Swapping residues in a minibinder against a dinitrogenase iron-molybdenum cofactor biosynthesis protein

The target is a dinitrogenase iron-molybdenum cofactor biosynthesis protein from the PVC group.

Target sequence: MNVVITSTSGNLADPVDMHFGRAKYFILAHTKTGQATAHDNSPNMQARQGAGIQSAETVAKLGAEVVITGSVGPKAYRALQAAGIKVALVEEVCSGTEALRRFKANELPVLDKPNAEGHSF

Starting binder: MKSLLEFLEDSERRILSGEESLEEAREDVGLGLRVFIIARERGDEKVIEYAKEHKDEAKRKLRELYLRFKGAEDGDGAEFFRRMVREVLKILSQ

The predicted pose of the binder on its target:
């Protein structure tokens, strides 16, 4: 299974980046092989508009089936939903390693609606 | 998938509520359609399966949104949007 973790640094040992659309890095983890690669998201993080949707495009290109993150705005959530990408929620900051462990253990809830503020709620 | 239809319905709701201008909504819809196309091209079985189940509904909603944006069809953004719509309609008609 291909899983993306939003990360502050691209190192699994470092904290999850709690905001999907402007996360600094995406770590693509292959749960079967244990391989992980870091992908710099700086272009989307710095976008003036549509950062969440552009980040959804990026993780879709990476082949993500699940994104592990702390929050997803309405536009980003809908774009991930259109691509069939699920969101596993980390409710409090932890390392990417711990977030991945919890995901494999089915300890992370799957988000069924956006959980970050848009302008109209 | 039902997810594409829900994306289109949410986009319409945001326009009607005034959360987004027509130009902003056109850009966001175009980018969301691109994300759907990318997922389809990677052969995601779930995306392909759900798109077939809801294709007529998604096509109707997409055409409705296209008509809302028709008055804003100037410039490069309009051409990108039209291309995305055309590609998704082709996918949904297969």
């Amino acid at each position: 299974m291909n899983v993306v973790i939003t990360s502050t640094s691209g190192n699994l040992a470092d904290p999850v980046d709690m905001h999907f659309g402007r996360a600094k890095y995406f770590i693509l983890a292959h749960t079967k092989t244990g391989q992980a690669t870091a992908h710099d998201n700086s272009p989307n993080m710095q976008a003036r508009q549509g950062a969440g949707i552009q980040s959804a495009e990026t993780v879709a290109k990476l082949g993500a089936e699940v994104v592990i993150t702390g929050s997803v705005g309405p536009k980003a959530y809908r774009a991930l939903q259109a691509a069939g990408i699920k969101v596993a929620l980390v409710e409090e900051v932890c390392s990417g390693t711990e977030a991945l462990r919890r995901f494999k253990a089915n300890e992370l809830p799957v988000l069924d609606k956006p959980n970050a503020e848009g302008h109209s709620f | 998938m039902k997810s594409l239809l829900e994306f289109l319905e949410d986009s319409e709701r945001r326009i009607l509520s005034g959360e987004e201008s027509l130009e902003e909504a056109r850009e966001d819809v175009g980018l969301g359609l691109r994300v759907f196309i990318i997922a389809r091209e990677r052969g995601d079985e779930k995306v392909i399966e759900y798109a077939k189940e809801h294709k007529d509904e998604a096509k109707r909603k997409l055409r409705e949104l296209y008509l809302r944006f028709k008055g804003a069809e100037d410039g490069d953004g309009a051409e990108f949007f039209r291309r995305m719509v055309r590609e998704v309609l082709k996918i949904l008609s297969q």

Every structure and binding outcome here is a computer prediction, with nothing measured at the bench.

1. What happens when the binder takes I38L and F69A together? I38, in helix 2, rests against target E57, A60 and K61, while F69, in helix 3, makes no lasting contact with the target. Result: The mutant comes out behind the starting design in the prediction and cannot be placed reliably on the target. Losing a large aromatic ring might unsettle the binder's fold, but either swap could be responsible.

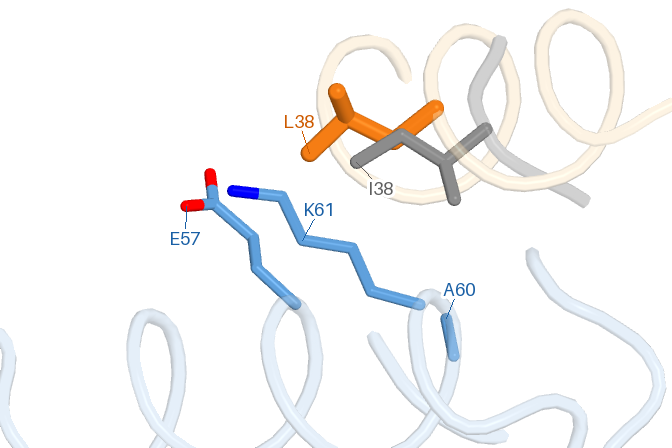
I38L near target E57, A60 and K61, with the old side chain gray, the new one orange and target residues blue. Only one of the repeated predictions is pictured each time, with dashes for its possible hydrogen bonds; a bond that most other predictions lack is treated as absent in the text.

2. How does F7V fare? This helix 1 phenylalanine lies against target R78 and A82. Result: It is predicted to bind worse, with no dependable docked position. Valine is probably too short to cover both the alanine and the arginine's hydrocarbon stem.

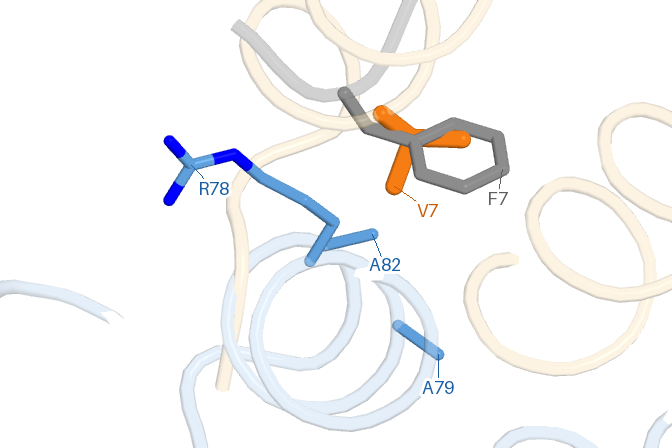
F7V overlaid on the earlier design's pose, with target R78, A79 and A82.

3. What about I38L with D44N? I38 meets target E57, A60 and K61, and the binder's loop residue D44 grazes target A83. Result: The pair is predicted to improve binding and becomes the running best. L38 sits against E57 and K61, N44 brushes target A64 and E65, and binder S11 gains a hydrogen bond to target R78. Removing a negative charge near E65 may help, though neither swap is tested alone. Leucine evidently can fit at 38, which casts suspicion on F69A in mutant 1.

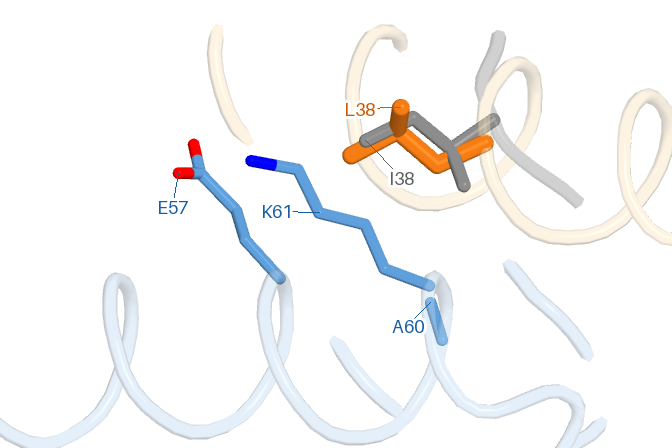
I38L beside target E57, A60 and K61.

4. Does R34K make a difference? In helix 2, R34 forms a salt bridge with target E57 and lies near the like-charged target K61. Result: Predicted binding is essentially unchanged, and the running best keeps arginine. Lysine preserves the bridge, so either positive side chain seems to serve.

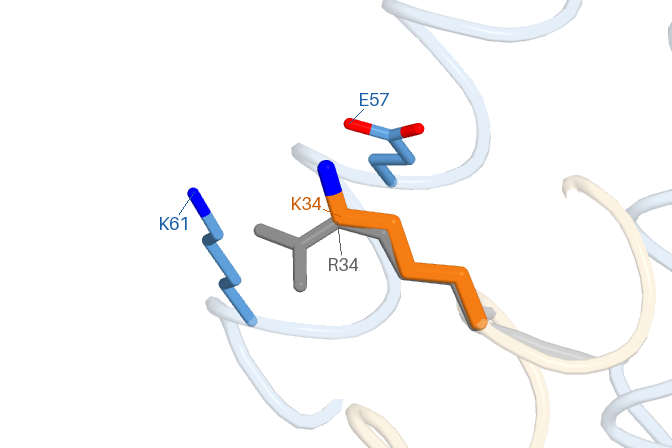
R34K with target E57 and K61.

5. What do D10E and R14A do in helix 1? D10 only skims target R78 and Q81, while R14 leans on R78 despite their shared charge. Result: This mutant is inferior by the score. E10 remains peripheral, and A14 hardly reaches R78. Binder E20 gains a salt bridge to R78, but binder S11 loses its hydrogen bond there. The packing of R14 may be worth more than its repulsion costs, although the two swaps cannot be separated.

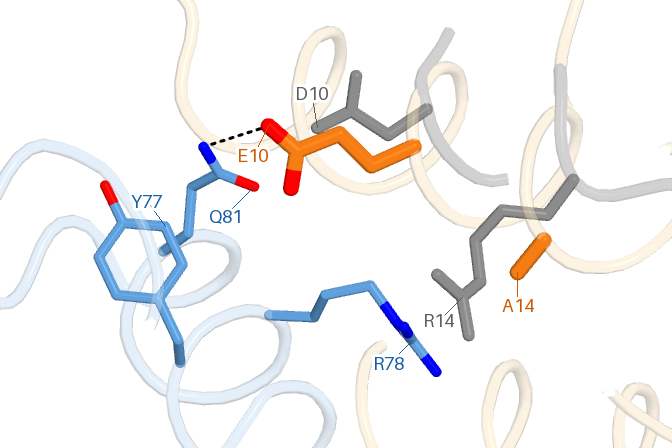
D10E and R14A near target Y77, R78 and Q81.

6. What follows from S3G plus E64K? S3, in the binder's opening loop, lightly touches target Q81, A82 and G84. Binder E64, in helix 3, has no regular partner on the target. Result: The mutant is predicted to bind far more tightly, and both swaps carry forward. Neither position gains a contact, but binder L4 now makes a backbone-to-backbone hydrogen bond with target A82, and binder N44 bonds to the backbone of target G63. Glycine may let the loop settle, or lysine may act through the binder's overall charge or stability.

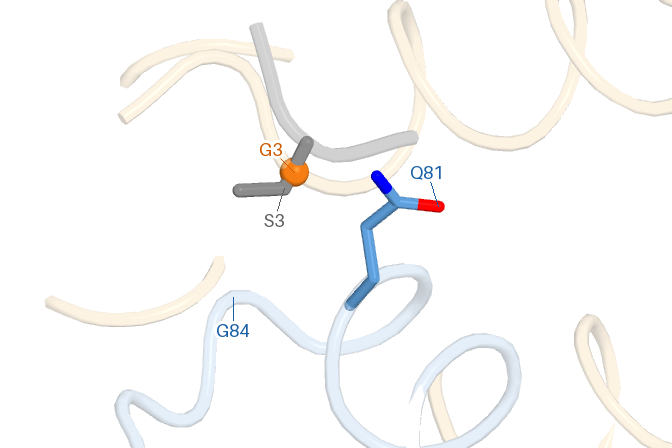
S3G beside target Q81 and G84.

7. What is the effect of L31A? This helix 2 leucine contacts target I53. Result: Alanine comes out ahead in the prediction and joins the running best. It still meets I53, and binder R34 now lies against target E57. The smaller side chain plausibly lets the helix sit more snugly.

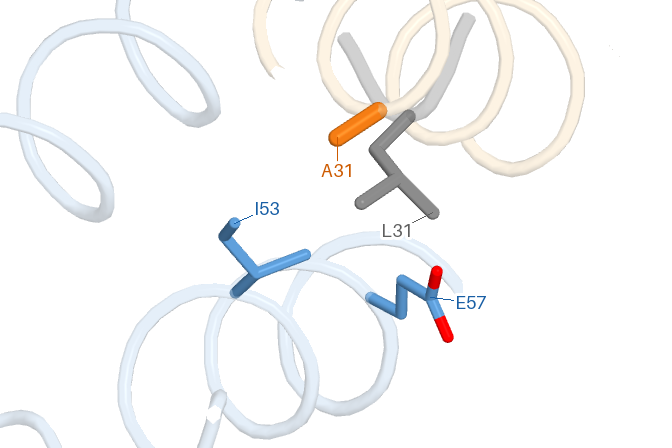
L31A with target I53 and E57.

8. Does L4I matter? At the start of helix 1, L4 hydrogen-bonds to target A82, backbone to backbone. Result: The two are about level by the score, so leucine stays. Isoleucine keeps the bond, as might be expected when a similar side chain hangs from the same backbone.

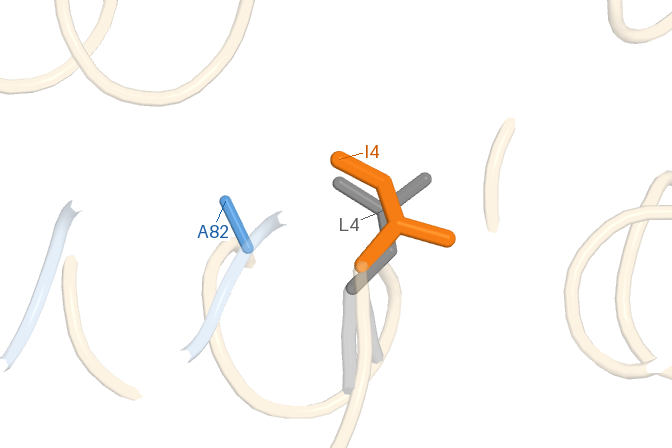
L4I next to target A82.

9. How do V35A and R42A play out in helix 2? V35 touches target A56, E57 and A79. R42 lies along target K61, L62 and G63 and hydrogen-bonds to the K61 backbone. Result: The double mutant is predicted to bind better and becomes the running best. A35 retains only A79, and A42 only K61. Binder L38 gains target A60, while binder L4 and F36 give up their backbone bond and packing, respectively, at target A82. Less bulk may seat the helix better, and one positive charge leaves the vicinity of K61, but the credit cannot be divided.

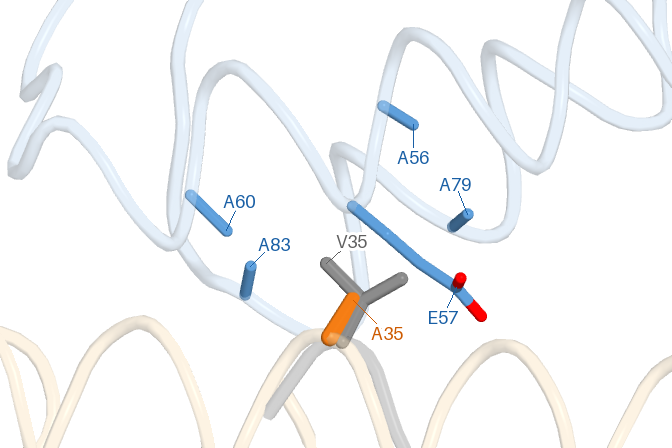
V35A among target A56, E57, A60, A79 and A83.

10. What comes of D28S with G32K, also in helix 2? D28 forms salt bridges with target K75 and R78, and G32 just reaches target A79 and A82. Result: Binding is predicted to be much weaker, and no trustworthy complex emerges. Serine cannot form those bridges, and lysine brings bulk and positive charge to what is probably a tight spot. Either could explain the drop.

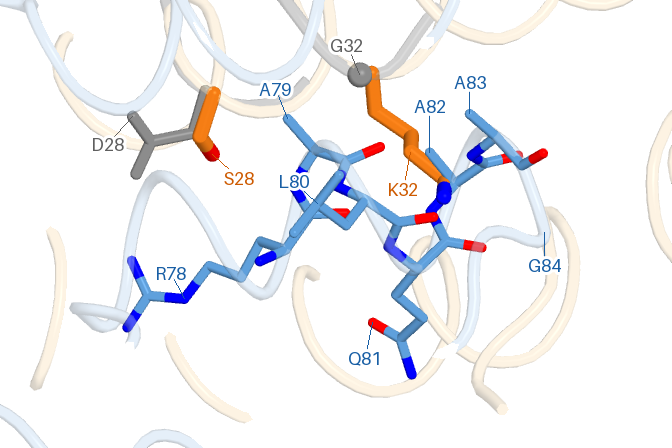
D28S and G32K overlaid on the earlier design's pose, with target R78, A79, L80, Q81, A82, A83 and G84.

11. How does L4E compare? In the running best, L4 only brushes target Q81 and A82. Result: The swap is predicted to impair binding. E4 rests on target A82 and G84, and some contacts appear elsewhere, but binder F7 and D10 lose target Q81 and binder L38 loses target A60. A charged group with no counter-charge among its contacts may shift the binder unfavorably.

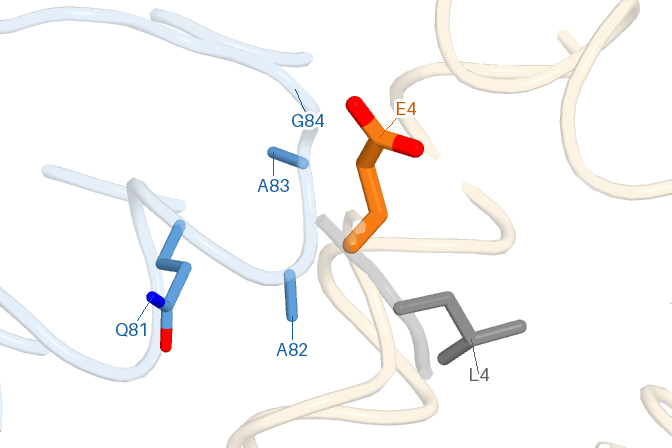
L4E near target Q81, A82, A83 and G84.

12. What does G3H bring to the opening loop? G3 has slight contact with target Q81 and A82. Result: The mutant falls behind in the prediction. Histidine reaches target G84 and K86, so the contacts offer no obvious explanation. The loop may prefer glycine's flexibility.

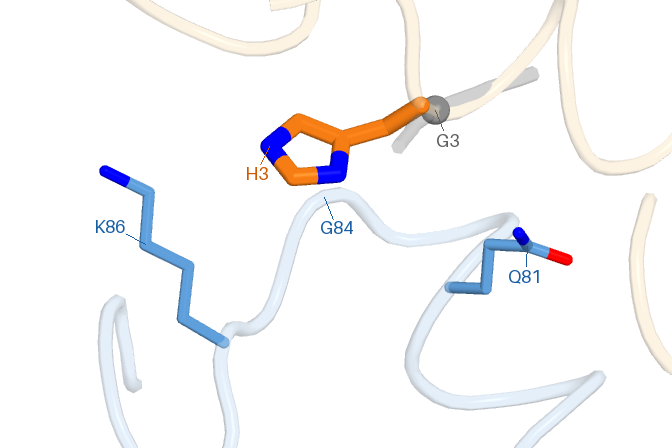
G3H with target Q81, G84 and K86.

13. And L4T, at the leucine that skims target Q81 and A82? Result: Threonine is predicted to bind more weakly, even though it hydrogen-bonds to the backbones of both residues. Since isoleucine was tolerated and glutamate was not, a sizeable nonpolar side chain may matter more here than extra hydrogen bonds, perhaps by steadying the binder itself.

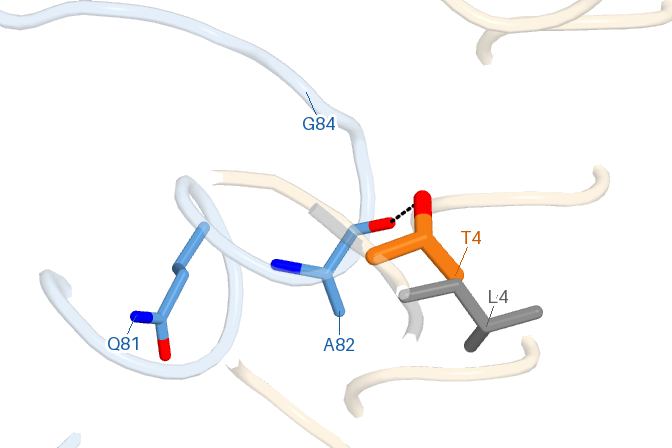
L4T beside target Q81, A82 and G84.

14. What happens with F7R and R34K together? F7 covers target R78, Q81 and A82, and R34 pairs with target E57. Result: The mutant is far inferior by the score. K34 keeps its salt bridge. R7 bonds to the backbone of R78 but brings like charges together. Binder D10 also loses its hydrogen bond to Q81, binder R14 its packing on R78, and binder D28 its bridge to target K75. R34K alone was neutral on an earlier design, making F7R the likelier cause.

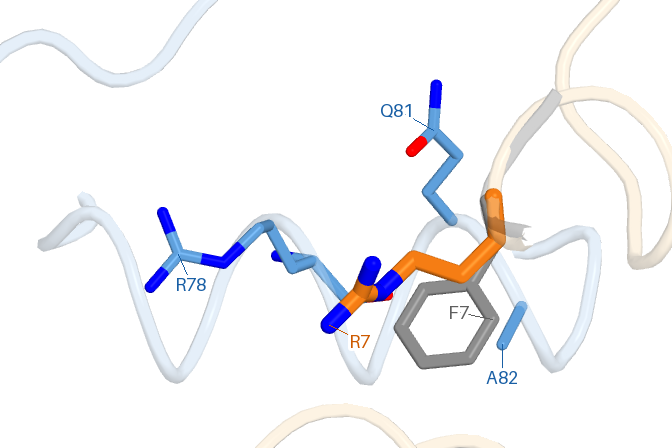
F7R with target R78, Q81 and A82.

15. How does A42L fare in helix 2, where alanine touches target K61? Result: Leucine is predicted to bind much worse. It extends to target L62 and G63, much as arginine once did. Across the interface, binder D10 trades its hydrogen bond with target Q81 for a salt bridge with target R78. Bulk at 42 may therefore tilt the binder into a poorer fit, despite the added contacts.

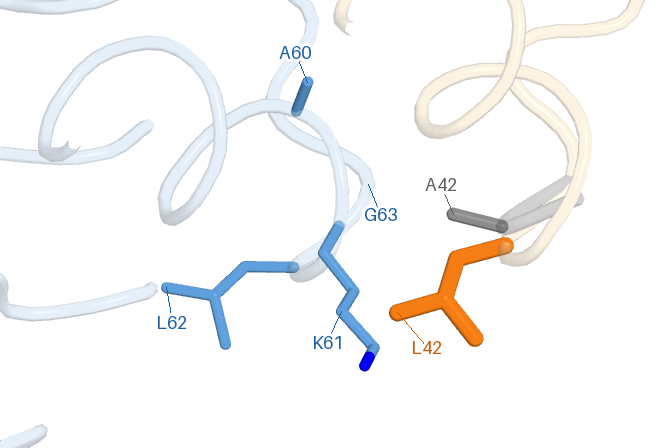
A42L alongside target A60, K61, L62 and G63.

16. What do F36I and N44D do? F36, in helix 2, grazes target A82 and A83, and loop residue N44 lightly meets target A64, E65 and A83. Result: The pair comes out far behind in the prediction, without a reliable binding position. Aspartate restores a negative charge near E65, and isoleucine may support the helix less well than phenylalanine, but neither effect is isolated.

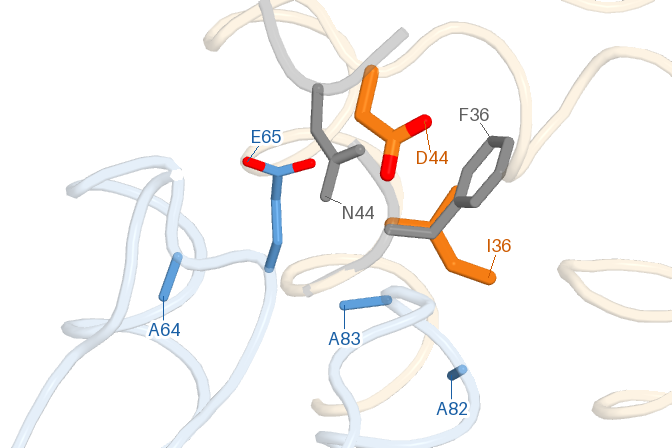
F36I and N44D with target A64, E65, A82 and A83.

The overall best is mutant 9, which carries S3G, L31A, V35A, I38L, R42A, D44N and E64K. It has a confidently modelled interface and is predicted to bind far better than the starting design.

Final binder: MKGLLEFLEDSERRILSGEESLEEAREDVGAGLRAFILAREAGNEKVIEYAKEHKDEAKRKLRKLYLRFKGAEDGDGAEFFRRMVREVLKILSQ

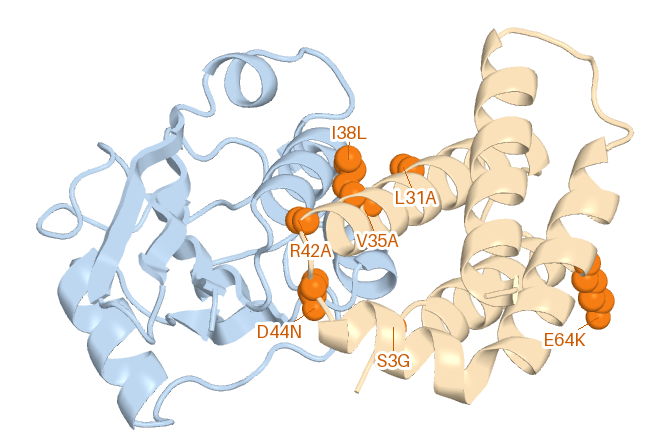
The final complex, with the target pale blue, the binder pale orange and side chains that differ from the start as orange spheres.

What does this target want from a binder? The predictions favor a helix 2 that presents small side chains to the target's helices: binder A31 on target I53, A35 on A79, A39 on A83 and A42 on K61, with a larger L38 across E57, A60 and K61. In helix 1 they favor binder F7, an aromatic ring spanning target R78, Q81 and A82, with D10 hydrogen-bonding to Q81 nearby.

Complementary charges surround this core in the model. Binder D28 pairs with target K75 and R78, binder E20 with R78, binder K46 with target E65, and arginine or lysine at binder position 34 with target E57. At the edges, the predictions lean toward glycine at binder position 3, leucine or isoleucine at 4 and, less certainly, a neutral residue at 44.

They argue against valine or arginine at binder position 7, polar side chains at 4, histidine at 3 and leucine at 42. The pairing of D28S with G32K is also best avoided, as are the mutants that give up F36 or F69, though those swaps were only tried alongside others. More contacts alone do not bring better predicted binding.